# Tuning a nanobody against an HTH LytTR-type domain-containing protein

The target was an HTH LytTR-type domain-containing protein from Alcaligenaceae.

Target sequence: MARIIKRVMAVTVSGTGSPGVLVVGRDAAFCRRLSAQLRTLARRLPLHLLPPAVGADQARRADPAPGVALLDLGLPDAQGYALARAWERSGPRLVLLLPSLDSLPQAEQLRASDLLVPPIRIDRLEQALRQALGTGPSPDALMAHGRDGTVAVPVEEVLYLRADGKYVSLRTRQGEFLTDRALADLSRAFPERFIQAHRNALVARSAIAGARLVTPELTGGDADPYWELLLHGVPDRIAVARRRWPLVRRCLPQGRAAQSLSPEAI

Starting nanobody, numbered sequentially along the chain: QVQLVETGGGLVQPGGSLRLSCTASGFNFGFRFLTWYRQAPGKQRELVAVIDTFNGAENYTDSVRGRFTISRDNTKNMVYLQMNSLKPEDTAVYYCNVLLSKSWGQGTQVTVSS

This is the structural model for those sequences.
Amino acid sequence: MARIIKRVMAVTVSGTGSPGVLVVGRDAAFCRRLSAQLRTLARRLPLHLLPPAVGADQARRADPAPGVALLDLGLPDAQGYALARAWERSGPRLVLLLPSLDSLPQAEQLRASDLLVPPIRIDRLEQALRQALGTGPSPDALMAHGRDGTVAVPVEEVLYLRADGKYVSLRTRQGEFLTDRALADLSRAFPERFIQAHRNALVARSAIAGARLVTPELTGGDADPYWELLLHGVPDRIAVARRRWPLVRRCLPQGRAAQSLSPEAI
Amino acid sequence: QVQLVETGGGLVQPGGSLRLSCTASGFNFGFRFLTWYRQAPGKQRELVAVIDTFNGAENYTDSVRGRFTISRDNTKNMVYLQMNSLKPEDTAVYYCNVLLSKSWGQGTQVTVSS
Repeated sequence: MARIIKRVMAVTVSGTGSPGVLVVGRDAAFCRRLSAQLRTLARRLPLHLLPPAVGADQARRADPAPGVALLDLGLPDAQGYALARAWERSGPRLVLLLPSLDSLPQAEQLRASDLLVPPIRIDRLEQALRQALGTGPSPDALMAHGRDGTVAVPVEEVLYLRADGKYVSLRTRQGEFLTDRALADLSRAFPERFIQAHRNALVARSAIAGARLVTPELTGGDADPYWELLLHGVPDRIAVARRRWPLVRRCLPQGRAAQSLSPEAI
Repeated sequence: QVQLVETGGGLVQPGGSLRLSCTASGFNFGFRFLTWYRQAPGKQRELVAVIDTFNGAENYTDSVRGRFTISRDNTKNMVYLQMNSLKPEDTAVYYCNVLLSKSWGQGTQVTVSS
């Protein structure tokens, strides 16, 4: 009765709140050091940190039952492996922490949300926690560079990419990032997601809200009309190369295109 | 499907150097651990080095630490193994692999002959 109720409660407890995050470590010093990193990450993630467990016996007795466990495979007498196997059917989502590189081949046989090879950096620990919490990036996420180091940007959040000198900028609703990926490579990798509007601009098909025909004044510029794309959620406009317009207009919502010298007042 | 192609092997004298390359495709390169393994004749495949392509963190087995350097170039989807101070016991077929991948390439032969 109690074991069945505990397993059921562990599966169903986290419906409305952050799941409990348990550190399981070989000793108190390990647990203190890892818990300090988790407190730093709690500034950016909704983490509910449980009291850490030193050893497998404390971990099995954790109350409330954790939703996520950071499990040190360096527990004595292979107790980390035994605990991970015991949790495979009904237990927390696991992030496995390798004690050394030599343990990698054996650890790979376990079921886990992520597996961390030392040295464990805080940005990689964050990604592992996001994966275990179910808020991690999709397999198609793009590696990019933000203010605080490497970030994973879900490809479905990318509104457009633009070549800007040496770098490709990647626009989302939350801001801009830099990526090392070339536009041509991204166009080939995600042909159903992106269309090339210009030689230096790749636009998510789903981000296109509409288009307008711009008729420039005859003052120092190109007098010929050109199309601009209107994008969901940002004020940015993307010019469409003349040769690309027949292909790009097929991506417009409901096939509509608008002609305007200026936006209508709301 | 993960596809891996190893190059750069060859014959070298003890104390020499080689640089191995691994071209990887069929997965999102920047979010994986990539590894180098080696297999000497009659022996089990053994781990050599690992790199986290997300943040560039690297690690090595003790037998190669200080002599080998793993690196990546995310713009080319490549991982490299720079091997210095080569010894006869480094003679093996070298394989790259993506962590948790079931696919193995043909590898590249490294022979250190005195």

Every structure and binding effect described here was predicted by computation rather than measured.

## 1. Asp52Tyr

The verdict on Asp52Tyr, in CDR2, was a large predicted loss. Asp52 had packed against Arg124 on a target helix and formed a salt bridge with it. Tyrosine replaced that small negative group with a bulky neutral ring, and the mutant could not be placed reliably on the target.

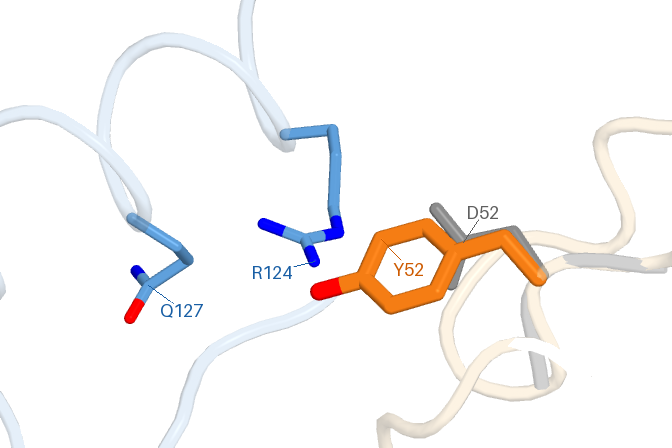
Asp52Tyr laid onto the earlier pose, with the old side chain gray, the new one orange, and target residues Arg124 and Gln127 blue. The close-ups each come from a single predicted structure, whose polar contacts are dashed; the discussion ignores those that don't recur across predictions.

## 2. Leu100Lys

Modelling suggested that Leu100Lys, in CDR3, left affinity about where it was. Although the pose shifted, lysine, like leucine, rested against target Glu108 and hydrogen-bonded to it through the binder's backbone. The added positive charge produced no salt bridge, and the working design kept leucine.

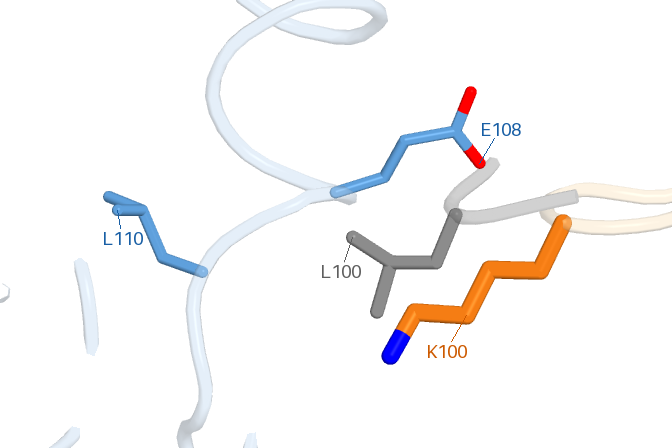
Leu100Lys beside target Glu108 and Leu110.

## 3. Asp52Gln

With Asp52Gln, binding was expected to fall far below that of the working design. No dependable pose emerged. Glutamine is polar, but it is longer than aspartate and uncharged, so polarity alone seemed a poor substitute for the salt bridge to target Arg124.

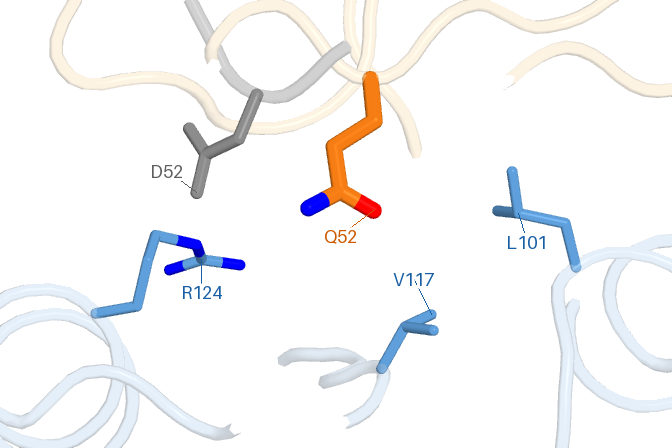
Asp52Gln with target Leu101, Val117 and Arg124.

## 4. Phe54Leu

Phe54Leu, in CDR2, raised predicted affinity. Leucine kept the packing against the target's helical Asp123, Arg124 and Gln127 while giving up Thr150 and Val151. The backbone of binder Phe31 also gained a hydrogen bond to target Arg124, so the smaller side chain may have let the loops settle better against the helix. Leu54 joined the working design.

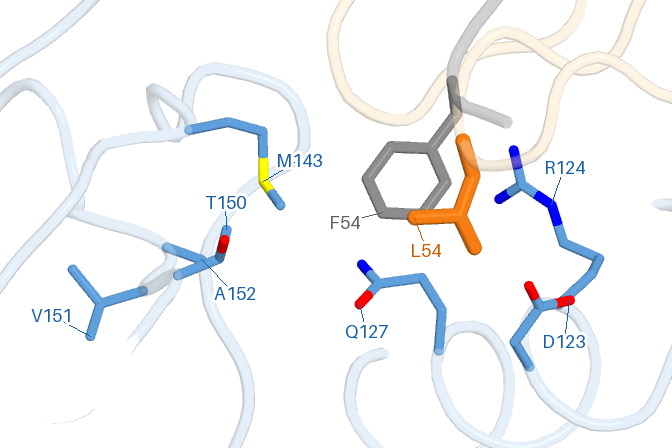
Phe54Leu among target residues including Asp123, Arg124, Gln127, Thr150 and Val151.

## 5. Asn59Val

For Asn59Val, in CDR2, the computed verdict was a heavy loss. Asn59 had touched target Leu101 and hydrogen-bonded to the backbone of Pro118 in a target loop. Valine's branched, nonpolar side chain cannot make that bond, which may be part of why the mutant had no convincing pose.

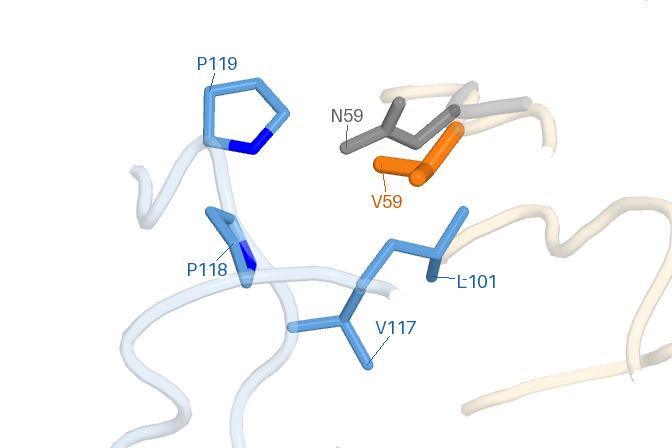
Asn59Val laid onto the earlier pose, near target Leu101, Val117 and Pro118.

## 6. Asp52Glu

The model suggested that Asp52Glu left affinity far lower than before. Glutamate kept the negative charge that had paired with target Arg124, yet the binder's placement became uncertain. One extra methylene group was apparently too much, implying that reach and geometry mattered here.

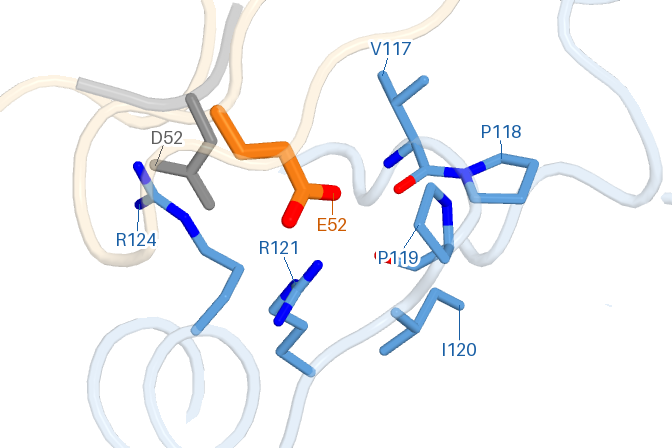
Asp52Glu laid onto the earlier pose, beside target Val117 through Arg121 and Arg124.

## 7. Gly26Met

With Gly26Met, in CDR1, binding was expected to weaken. Gly26 had made backbone-to-backbone hydrogen bonds with target Arg188 and Ala189. The mutant adopted a different pose in which methionine only grazed target Tyr167, seemingly leaving a hydrophobic side chain with little to bury itself against. The working design kept glycine.

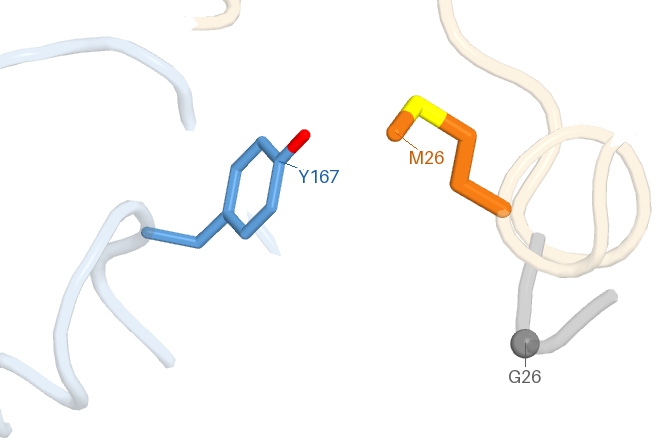
Gly26Met near target Tyr167, with the old binder laid onto the new pose.

## 8. Phe33Tyr

Phe33Tyr, in CDR1, improved modelled affinity. The ring still lay against target Leu116, Val117 and Arg124, and the new hydroxyl added a hydrogen bond to the backbone of Val117, a plausible source of the gain. As the pose shifted, binder Asn55 met target Arg121, while binder Asn28 lost a hydrogen bond to target Arg181 and binder Phe31 left target Ala141 and Met143. Tyr33 was carried forward.

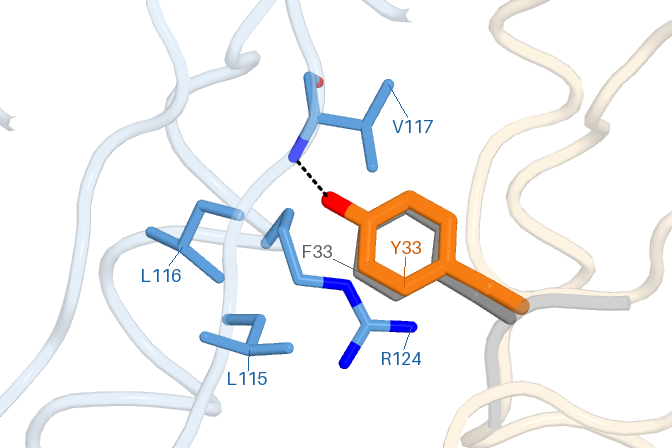
Phe33Tyr with target Leu115, Leu116, Val117 and Arg124.

## 9. Asp52Phe

Asp52Phe came out as a large predicted loss. Phenylalanine offered neither a charge nor a side-chain hydrogen bond to replace the salt bridge with target Arg124, and no trustworthy binding arrangement was found.

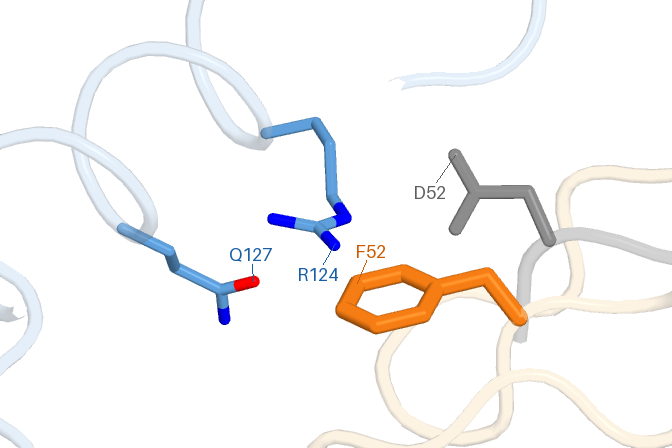
Asp52Phe beside target Arg124 and Gln127.

## 10. Phe31Tyr/Asp52Tyr/Leu100Ile

Modelling put the affinity of Phe31Tyr/Asp52Tyr/Leu100Ile far below that of the working design. The original residues, one in each CDR, had engaged target Arg124, Gln127, Glu108 and Leu115, whereas the mutant had no reliable pose. Asp52Tyr had already been damaging alone, making it the likeliest cause, though the other substitutions could not be judged separately.

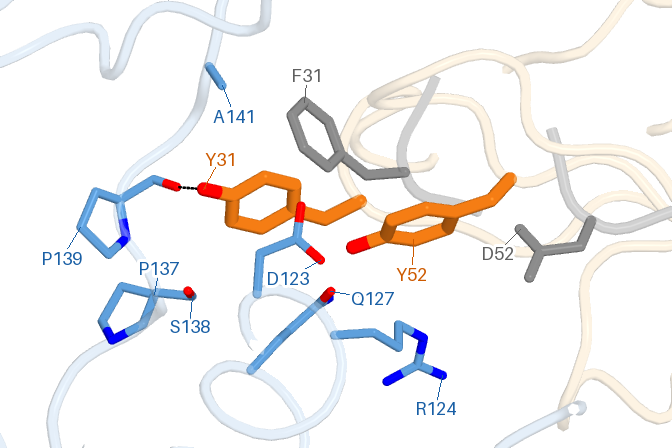
Phe31Tyr and Asp52Tyr with target residues including Asp123, Arg124, Gln127 and Pro137.

## 11. Asp52Trp

With Asp52Trp, binding was expected to decrease. The salt bridge disappeared, but tryptophan leaned on target Arg124 and hydrogen-bonded to target Asp123, perhaps explaining why the loss was milder than with other replacements here. The pose shifted, and binder Phe31 and Leu54 both lost their contacts with Arg124. Aspartate stayed.

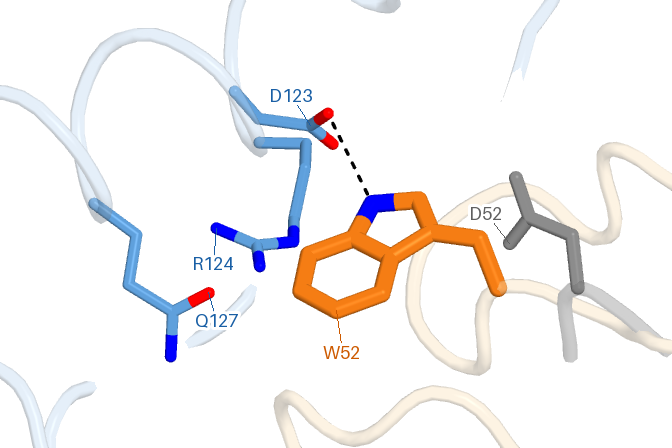
Asp52Trp with target Asp123, Arg124 and Gln127.

## 12. Gly26Met/Phe27Ile/Tyr33Asn

Together, the CDR1 substitutions Gly26Met/Phe27Ile/Tyr33Asn raised predicted affinity. In the working design, neither Gly26 nor Phe27 had a consistent target contact. In the mutant's shifted pose, Met26 nestled among target Leu142, Arg181, Asp185, Leu186, Ala189 and Phe190, a largely hydrophobic patch suited to its flexible, nonpolar side chain. Ile27 only brushed the target, as did Asn33, which gave up tyrosine's packing and hydrogen bond.

Elsewhere, binder Arg32, Leu47 and Leu100 gained contacts with target Pro139, Pro105 and Asp114, respectively, and binder Asn59 lost its bond to target Pro118. Gly26Met alone had hurt an earlier design, so the gain could not be assigned to methionine by itself. All three substitutions entered the working design.

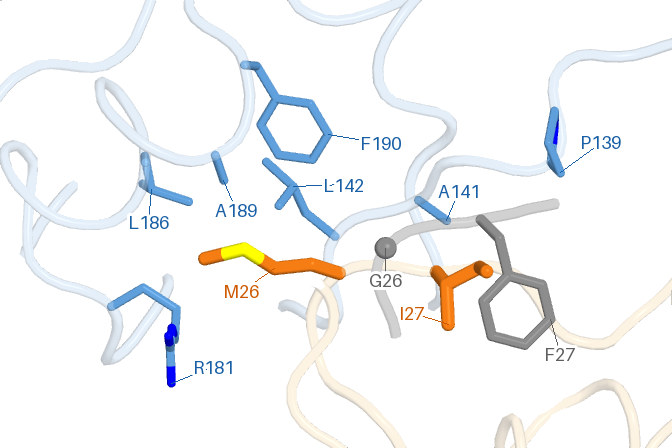
Gly26Met and Phe27Ile near target Pro139, Leu142, Leu186 and Phe190, with the old binder laid onto the new pose.

## 13. Leu100His

The predicted verdict on Leu100His was a steep loss. Leu100 had packed against target Glu108, Ala112, Asp114 and Leu115 while keeping its backbone hydrogen bond to Glu108. The mutant could not be positioned with confidence. Since flexible lysine had been tolerated earlier, histidine's rigid polar ring may have fitted poorly where an aliphatic chain could lie.

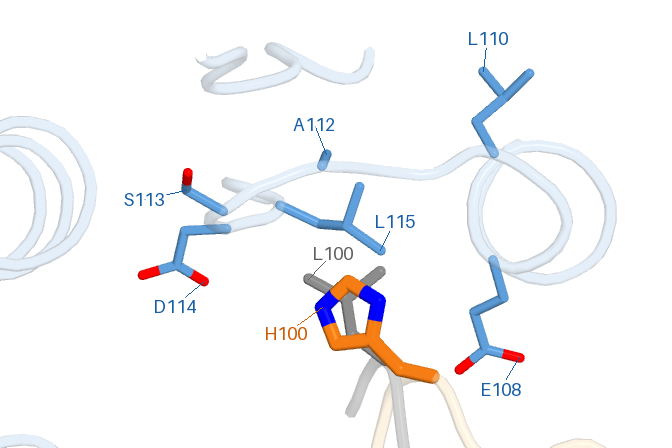
Leu100His among target residues including Glu108, Ala112, Asp114 and Leu115.

## 14. Arg32Asn/Ala57Pro/Asn59Ser

The model suggested that Arg32Asn/Ala57Pro/Asn59Ser left affinity much lower. In CDR1, Asn32 lost arginine's contact with target Pro139. In CDR2, Pro57 still touched target Arg121, while the shorter Ser59 kept target Leu101 but lost Val117.

Binder Met26 also lost part of its hydrophobic patch, and binder Phe31 its bond to target Arg124. New polar contacts, from binder Asp52 and Thr53 to target Arg121 and Gln127, apparently did not compensate. No single substitution could be blamed.

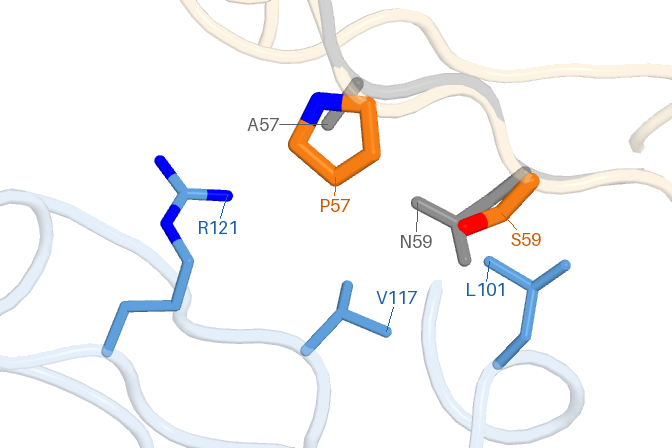
Asn59Ser and Ala57Pro near target Leu101, Val117 and Arg121, with the old binder laid onto the new pose.

## 15. Asn59Ser/Leu99Ala/Leu100Phe

With Asn59Ser/Leu99Ala/Leu100Phe, binding was expected to drop sharply. In CDR3, Leu99 had covered target Leu104, Glu108 and Leu115, whereas alanine scarcely reached Glu108. Binder Ser59 again lost target Val117. Binder Phe100 extended its packing to target Leu96 and Leu110 but lost the backbone hydrogen bond to Glu108. The larger ring's extra contacts seemed not to offset these losses, although the individual effects remained unresolved.

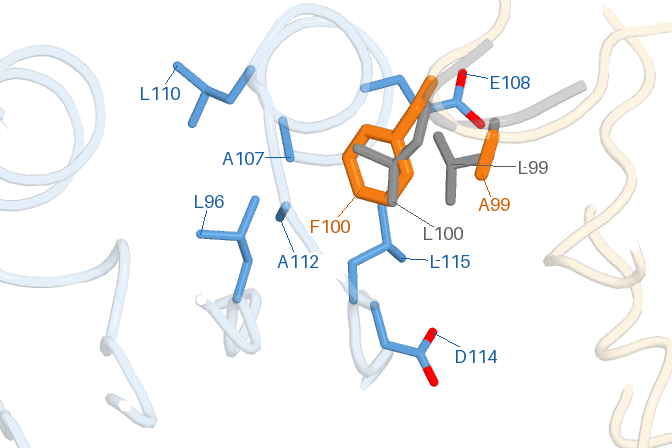
Leu100Phe and Leu99Ala with target residues including Leu96, Glu108, Leu110 and Leu115.

## The final design

The best design was mutant 12, which differed from the start by Gly26Met/Phe27Ile/Phe33Asn/Phe54Leu. Its predicted binding was far better than the starting nanobody's, and its interface was modelled with confidence.

Final sequence: QVQLVETGGGLVQPGGSLRLSCTASMINFGFRNLTWYRQAPGKQRELVAVIDTLNGAENYTDSVRGRFTISRDNTKNMVYLQMNSLKPEDTAVYYCNVLLSKSWGQGTQVTVSS

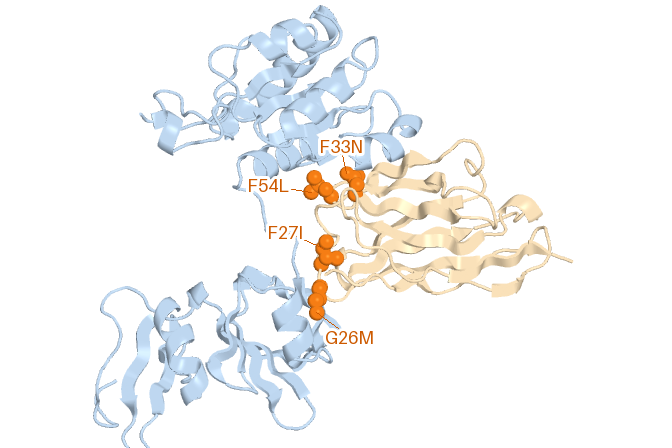
The final complex, with the target pale blue, the binder pale orange, and side chains that differ from the start as orange spheres.

## What this target wants from a binder

The predictions most clearly favored a short, negative side chain at binder position 52, opposite target Arg124. Every replacement for aspartate did worse, even glutamate. Along the same target helix, leucine was preferred to phenylalanine at binder position 54, while binder Asn55 and the backbone of Phe31 supplied hydrogen bonds.

In CDR3, the favored design used Leu99 and Leu100 to cover the surface around target Glu108 and Leu115, with a backbone hydrogen bond to Glu108. Binder Leu47 and Asn59 covered nearby target Leu101. CDR1's preferences appeared to depend on context. Tyrosine beat phenylalanine at position 33, yet gave way to asparagine in the combination with Ile27 and Met26 that reached the hydrophobic patch around target Leu186 and Phe190.

For the binder, the predictions argued against replacing Asp52, putting valine at 59 or histidine at 100, and introducing Met26 alone. Combinations containing Ser59 or Ala99 also fared badly. They favored keeping the aspartate salt bridge and the CDR3 leucines while treating the CDR1 substitutions as a set.